Target, bacterial thiamine-phosphate synthase 1: MNLTIYLITDDKYFKDRDLFNTIEQALQGGVTAVQYRFENKTTRQMYEELVKLRELTRKYNADLVVNDRVDLALAVEADGVHIGKDDLPPEVVRKIVGDKMYIGYTANSLEEVKRAQELPVDYIGFGSIYHTSTKENYKLVGVEALKEAVKISQKPIVCIGGIMPYRVPEVVRAGCRNIAVSSGILGFADVKKAAESIKRAYQETLRMLMLMGKV

Starting design, a 70-residue minibinder: MKLSKEERKEILEKLEEAKEELQKEVKYNLDKLQEGRKSGDYELMDKVPAPLASGTIIVYFIKDLQEALR

This is the structural model for those sequences.
Amino acid sequence: MNLTIYLITDDKYFKDRDLFNTIEQALQGGVTAVQYRFENKTTRQMYEELVKLRELTRKYNADLVVNDRVDLALAVEADGVHIGKDDLPPEVVRKIVGDKMYIGYTANSLEEVKRAQELPVDYIGFGSIYHTSTKENYKLVGVEALKEAVKISQKPIVCIGGIMPYRVPEVVRAGCRNIAVSSGILGFADVKKAAESIKRAYQETLRMLMLMGKV
Amino acid sequence: MKLSKEERKEILEKLEEAKEELQKEVKYNLDKLQEGRKSGDYELMDKVPAPLASGTIIVYFIKDLQEALR
């Protein structure tokens, strides 16, 4: 499981761009894992795309994670499946997949992080760290809550929500080592360069922390 | 290598000056990124992420050095 630079797909970034070429640019830029997340595709379309993405992610030694669809995750031998509160319960998903893949789970508060310690899940996605849109109905948790989530969790924390290259230093300094990004990579025309910026910000921040004896 | 109290004070002052100048550049680049997002100017947006991230990292590094020297 390597979620260091964790790309999350979204329908809105692929209206005028080829899926596979765009994901390959992100992988070339240093993405270590890809979560396949789309809401406007048929099951057949998703399966056909996932077969190709499995091959592409293997070429770059990157993880493939499937959002929600446990059946599709099994069908393409994904490395993991990611579920939220409205999806199949974690216990049910673990029973279905056994030890074949890891399970990610969404938490939107410190209380949910604490409860997730008792769930049969392998990582906790924690967010939203920053504002990512004009929506006022997002649960904004912020960087101070991220610091606390990292301290209290026995499971890896993946920070998500509004992560841009310039925000990476703050979340890494908060103790997060797994950075989920959507618009912070896919919202740019040069996807490879955007991914490189995320990777460099991560690596340079860690180097500075090590030099200062903080990690 | 040991620094005198006066040398330490001079370094802290120079680090503060450099940090303030860099924070202005970081703010300028952040404003440009937000402008590009609002206008849909992807060429503008593509130029900004690297210098903005580098500036932010260096600001944090300066803060860490100041803390260590105090």

The site on the target comprises a helical stretch bearing P165, Y166, P169, E170 and R173, a loop from G187 to D190, and a helix that includes A194 through M212, followed by K214. The binder lays its helix 2 across this surface, with L30 and L33 joining from helix 1.

All structures and binding changes described here are computed predictions, not measurements. Each mutant is made from and compared with the current lead, the best design up to that point.

## Mutant 1: L33I and L65P

L33I changes a helix 1 leucine that rests on target Y166 and F188, and L65P changes a helix 2 leucine that lies against target M212. The pair gives a large predicted loss and is not kept. The mutant cannot be placed on the target with confidence. Proline lacks a backbone NH and may disrupt helix 2, while β-branched isoleucine may fit the aromatic rings less well, but the two effects cannot be separated.

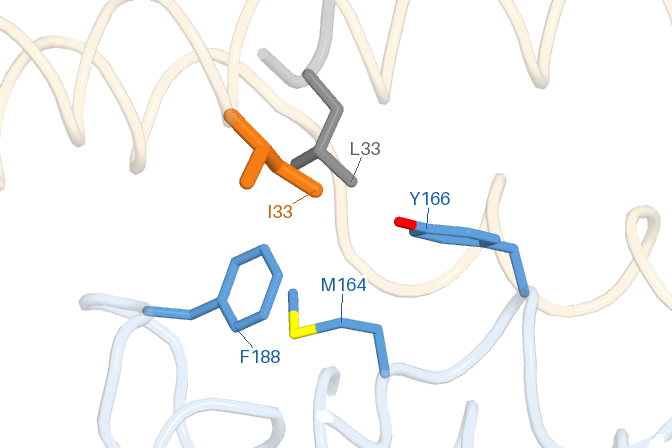
L33I beside target M164, Y166 and F188, with the old side chain in gray, the new one in orange and target residues in blue. These views use one predicted model apiece and draw its polar contacts as dashes; a bond that most other predictions lack is treated as absent in the text.

## Mutant 2: A53S and Y60L

A53S adds a hydroxyl to a binder residue that only grazes target P165, Y166 and A201. Y60L removes a ring that lies across target P169, E170 and R173. The calculation strongly disfavors the combination, and the starting design remains the current lead. No reliable bound arrangement emerges. Leucine may be a poor substitute for the flat ring, or the serine hydroxyl may lack a partner in largely nonpolar surroundings.

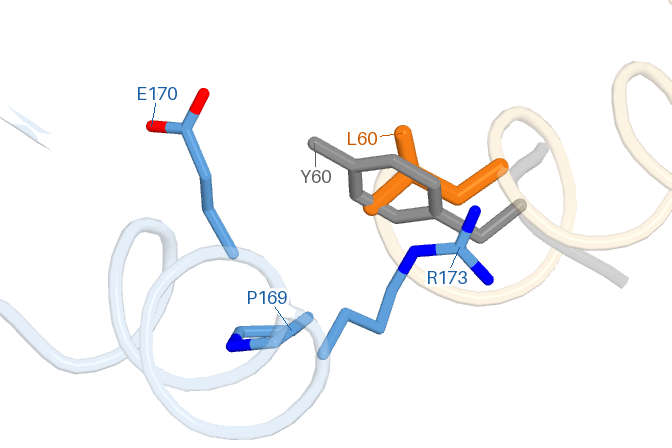
Y60L with target P169, E170 and R173.

## Mutant 3: Y60Q

Y60Q alone exchanges the binder tyrosine covering target P169, E170 and R173 for glutamine. Predicted affinity decreases sharply, and the edit is dropped. The modelled complex is too uncertain to assign contacts. Glutamine can form hydrogen bonds but has no ring, which suggests that this patch needs a broad surface against the proline and the neighboring side chains.

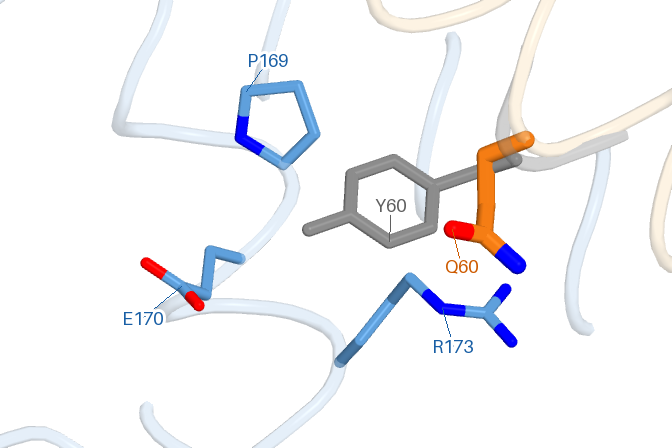
Y60Q facing target P169, E170 and R173.

## Mutant 4: I57V

I57V trims one carbon from a helix 2 side chain that sits on target P169 and A201. The edit is predicted to be beneficial, and this mutant becomes the current lead. V57 keeps both partners and also meets target E204. Since a smaller residue gains a neighbor, the helix may be settling closer to the target while the position stays nonpolar.

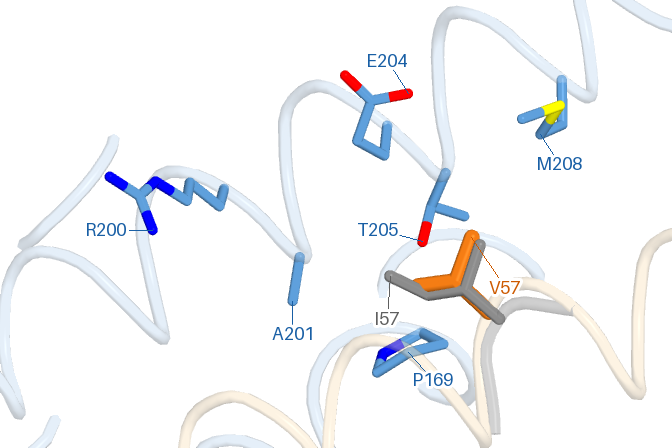
I57V among target P169, R200, A201, E204, T205 and M208.

## Mutant 5: Y60K

Y60K puts a flexible, positive side chain in place of the binder ring on target P169, E170 and R173. It is expected to hurt severely, so Y60 stays. The calculation finds no dependable way to seat this mutant. Lysine could in principle pair with target E170, but it would also approach the positive R173. Loss of aromatic packing is the simplest explanation common to the leucine, glutamine and lysine mutants.

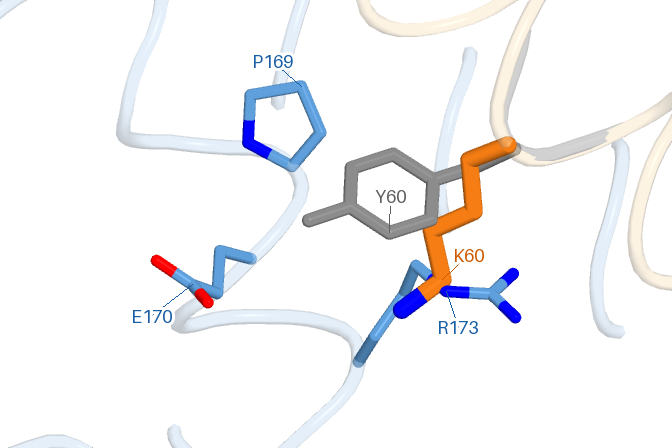
Y60K, overlaid on the earlier design's pose, with target P169, E170 and R173.

## Mutant 6: V57K and F61M

V57K introduces a charge where the binder contacts target P169, A201 and E204, and F61M replaces the ring resting on target M208 and M212. A large predicted loss follows, and neither edit is retained. The binder's placement becomes uncertain. Burying lysine may cost more than a pairing with E204 could repay, and methionine may cover the target's methionines less well than phenylalanine. Either edit could be responsible.

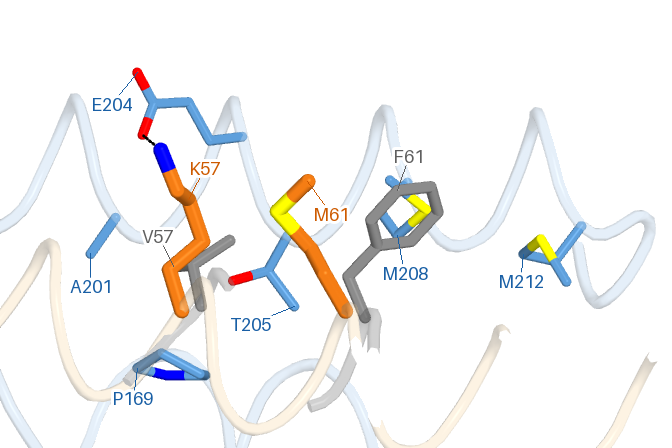
V57K and F61M with target P169, A201, E204, T205, M208 and M212.

## Mutant 7: P49N

P49N replaces a proline within helix 2 that touches target P165 and F188. Predicted affinity increases greatly, and the edit joins I57V in the current lead. N49 preserves that packing and adds a hydrogen bond to target S197. The benefit plausibly comes from this polar contact, from restoring a backbone NH to the helix, or from both.

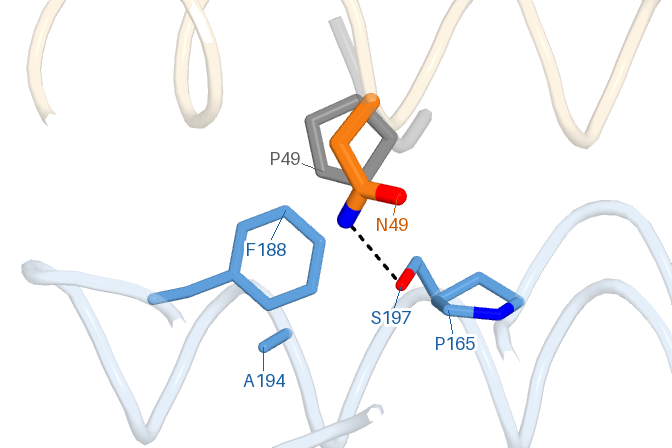
P49N near target P165, F188, A194 and S197.

## Mutant 8: D46S

Binder D46 hydrogen bonds to the backbone of target A189 and D190 and lies against A189. D46S shortens it and removes its charge. The edit is predicted to be deleterious and is set aside. S46 retains only the hydrogen bond to A189. A carboxylate is well suited to engaging consecutive backbone NH groups in a loop, and a single hydroxyl probably cannot span them.

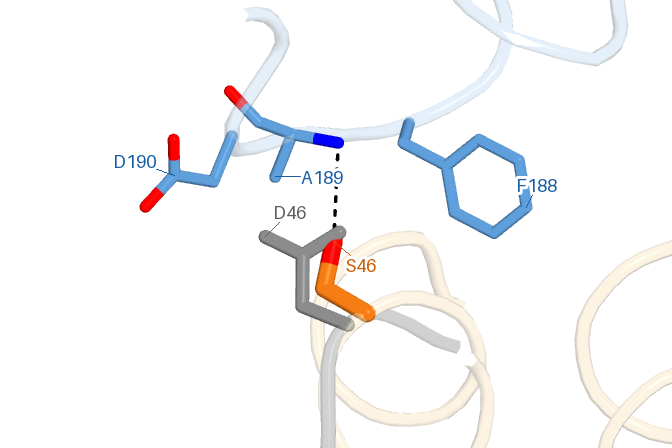
D46S beside target F188, A189 and D190.

## Mutant 9: M45W and A53W

M45W and A53W place tryptophans at helix 2 positions that touch target F188 and P165, respectively. Together they are strongly disfavored by the calculation, leaving the current lead unchanged.

W45 reaches target M164 as well as F188, and W53 spreads over P165, Y166, S197, R200 and A201. However, binder L33 loses F188, and D46 loses its hydrogen bond to the A189 backbone. The added bulk appears to push the binder off established contacts, although neither tryptophan can be blamed individually.

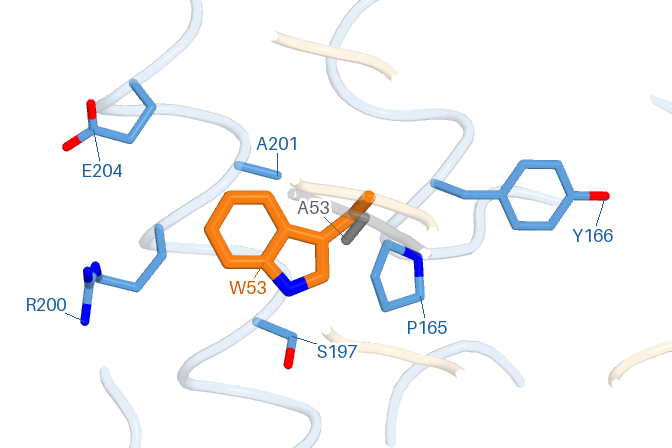
A53W among target P165, Y166, S197, R200, A201 and E204.

## Mutant 10: D64N

D64N neutralizes a binder aspartate that forms salt bridges with target R173 and K214 and nestles against M212 and K214. The result is a large predicted loss, and D64 is retained. N64 still touches M212, but hydrogen bonds replace the salt bridges, and farther along the helix N49 loses its bond to target S197. Because the two side chains are so similar in shape, the negative charge is probably what matters.

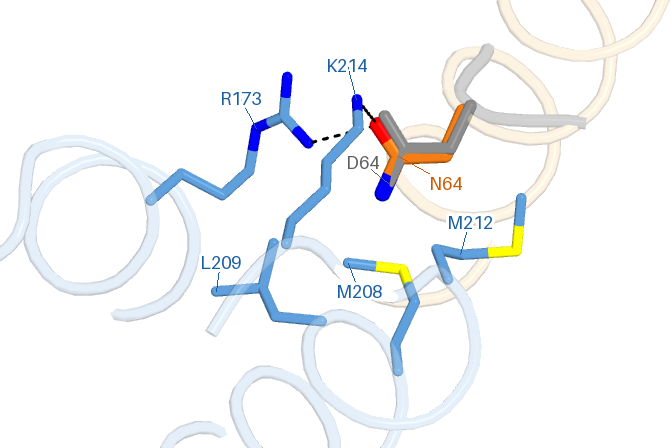
D64N with target R173, M208, L209, M212 and K214.

## Mutant 11: S54D and T56V

S54D puts an acid at a helix 2 position with no consistent target partner. T56V swaps a hydroxyl for a methyl group where the binder meets target P169. The pair is expected to help, and both edits enter the current lead. D54 lies against target R200 and forms a salt bridge with it, while V56 stays on P169. The new charge pair and a more nonpolar surface against the proline are both plausible contributors, and neither is tested alone.

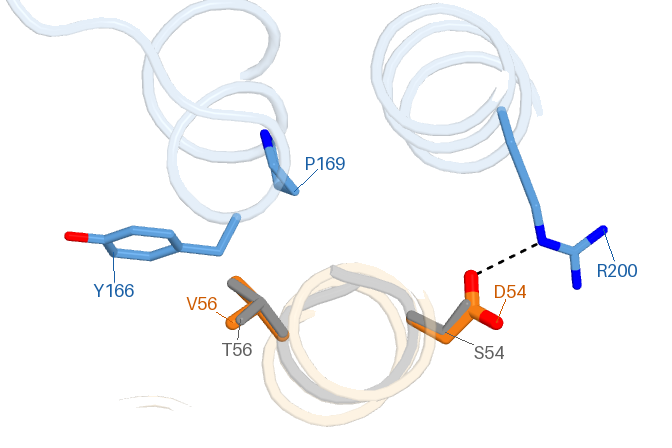
S54D and T56V with target Y166, P169 and R200.

## Mutant 12: Y42K

Y42K alters a helix 2 tyrosine that merely brushes target G187 and A189. The edit is predicted to be neutral and is not carried forward. K42 rests on A189 but brings its positive charge close to target R17. These effects may cancel, or this peripheral position may simply contribute little.

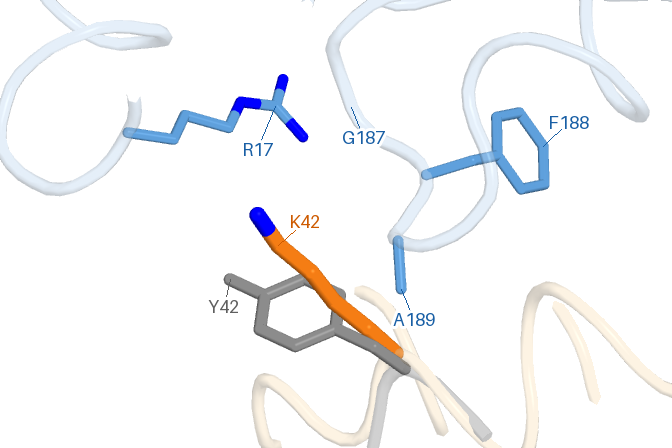
Y42K near target R17, G187, F188 and A189.

## Mutant 13: N49F

N49F substitutes an aromatic ring for the binder amide that contacts target P165 and F188 and hydrogen bonds to S197. Predicted affinity decreases, so N49 remains. F49 touches target F188, K193, A194 and S197, but gives up P165 and the hydrogen bond. Elsewhere, binder A53 gains contact with target Y166, while D54 no longer packs against R200. A compact polar residue seems to suit this position better than a ring that shifts the surrounding fit.

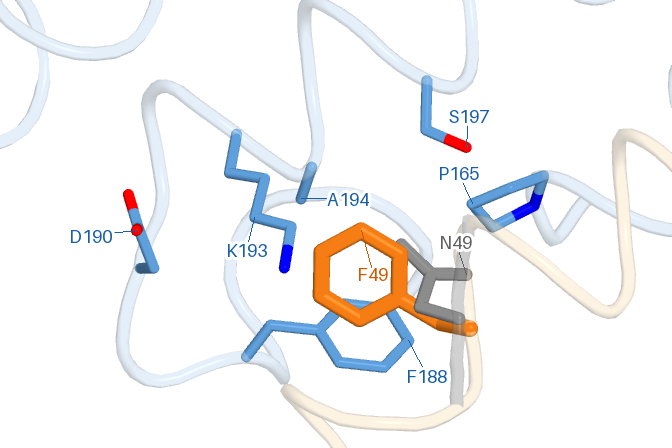
N49F among target P165, F188, D190, K193, A194 and S197.

## Mutant 14: M45Y

M45Y replaces the binder methionine leaning on target F188 with tyrosine. The calculation disfavors this edit, and it is discarded. Y45 still meets F188, and binder D46 now touches that ring too, so the contacts do not explain the result. A flexible side chain may adapt better here than a rigid aromatic one, which would also fit the mutant containing M45W.

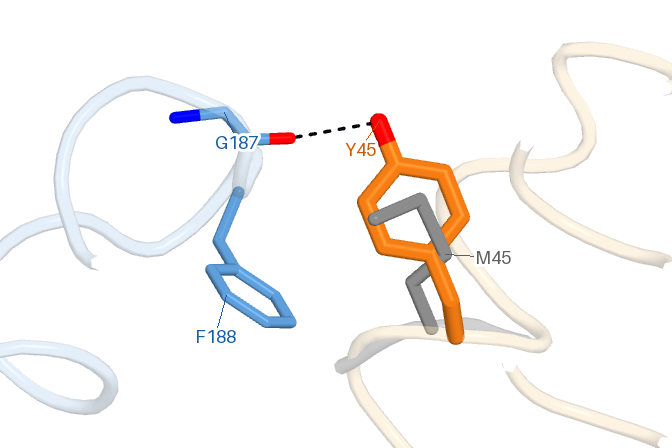
M45Y beside target G187 and F188.

## Mutant 15: D64G

D64G removes the binder side chain that bridges target R173 and K214 and touches M212. This gives a predicted loss, and the current lead stands. G64 makes only glancing contact with M212, and the salt bridges are gone. As with D64N, the missing charge is the likely cause, and glycine may also loosen the helix. It is unclear why the predicted penalty is larger for asparagine, though the two edits are made in different leads.

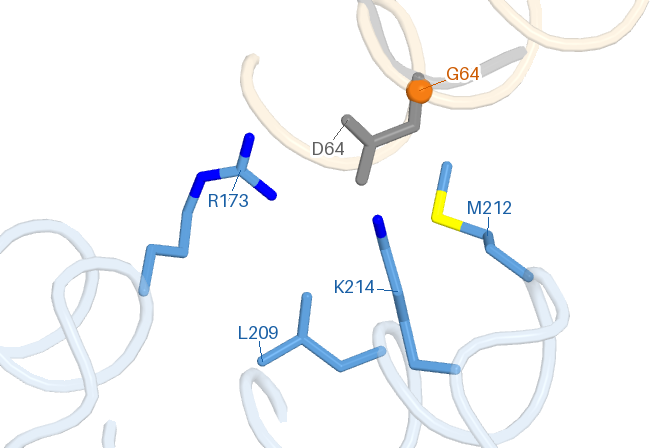
D64G with target R173, L209, M212 and K214.

## Mutant 16: E67K

E67K reverses the charge of a residue near the binder's C terminus that forms a salt bridge with target K214. Predicted affinity is essentially unchanged, and the edit is not adopted. K67 has no lasting target contact, and binder D64 loses its packing against K214 while keeping the salt bridge. The E67 pairing is probably exposed to water and worth little while D64 engages the same lysine.

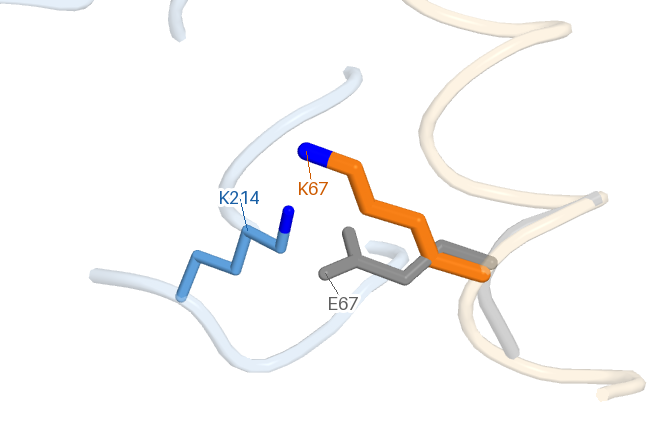
E67K with target K214.

## Mutant 17: Q34K

Q34K adds a positive charge at a helix 1 position that makes no regular contact with the target. The calculation neither favors nor disfavors it, and Q34 stays. K34 likewise finds no partner, consistent with a solvent-facing position where one long polar residue can stand in for another.

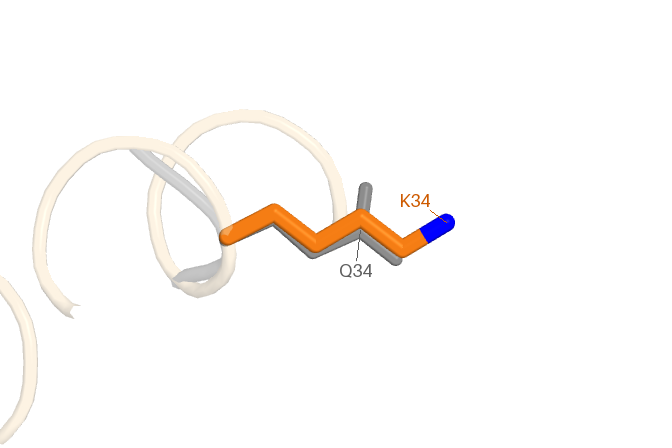
Q34K, with no target residue near enough to be drawn.

## Mutant 18: R37A

R37A truncates a helix 1 arginine that only skims target M164. The edit is expected neither to help nor to hurt, and the current lead is kept. A37 makes no persistent contact with the target, suggesting that the arginine's marginal reach toward M164 adds little.

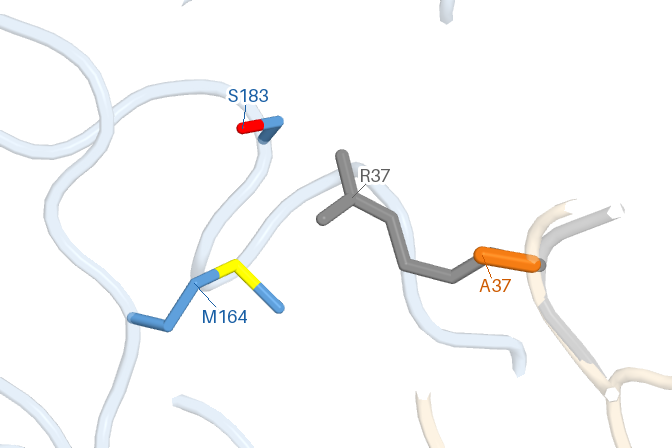
R37A near target M164 and S183.

## Final design and target preferences

The best design overall carries P49N, S54D, T56V and I57V. It shows a large predicted gain over the starting design, and its interface is modelled with confidence.

Final sequence: MKLSKEERKEILEKLEEAKEELQKEVKYNLDKLQEGRKSGDYELMDKVNAPLADGVVIVYFIKDLQEALR

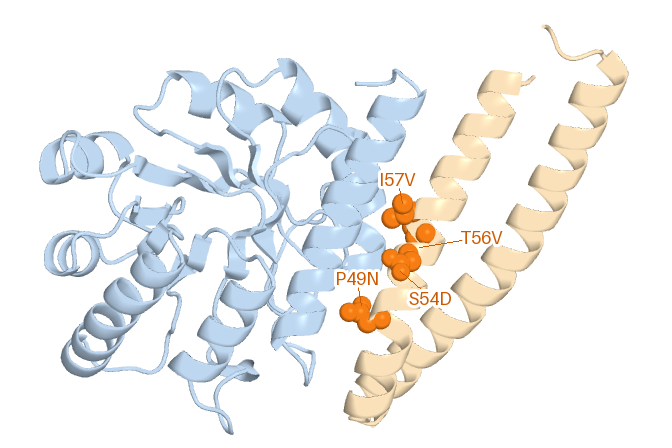
The whole final complex, with the target in pale blue, the binder in pale orange and side chains that differ from the start as orange spheres.

The predictions favor a helix with a closely fitting, largely nonpolar center. Binder position 60 prefers tyrosine over the nonaromatic residues tried against target P169, E170 and R173, and position 57 prefers compact valine against P169 and A201. Around them, binder A53 and V56 meet target P165 and P169, F61 and L65 cover the M208 and M212 patch, and L30, L33, M45 and L52 cover the Y166 and F188 patch. Most of these supporting positions are not tested individually.

Flanking this center, the predictions favor polar side chains with specific partners: aspartate at 46 for the backbone of target A189 and D190, asparagine at 49 for S197, and a negative charge at 64 between R173 and K214. Aspartate at 54, facing target R200, is favored in combination with valine at 56. Binder positions 34, 37, 42 and 67 tolerate the edits tried.

The calculations argue against removing the ring at 60, neutralizing 64, shortening 46, or placing bulky aromatics at 45 or 49. Tryptophan at 53, lysine at 57 and proline at 65 are also suspect, although each appears only alongside another edit. On this surface, touching more target residues brings no predicted benefit when it displaces well-matched hydrogen bonds and packing.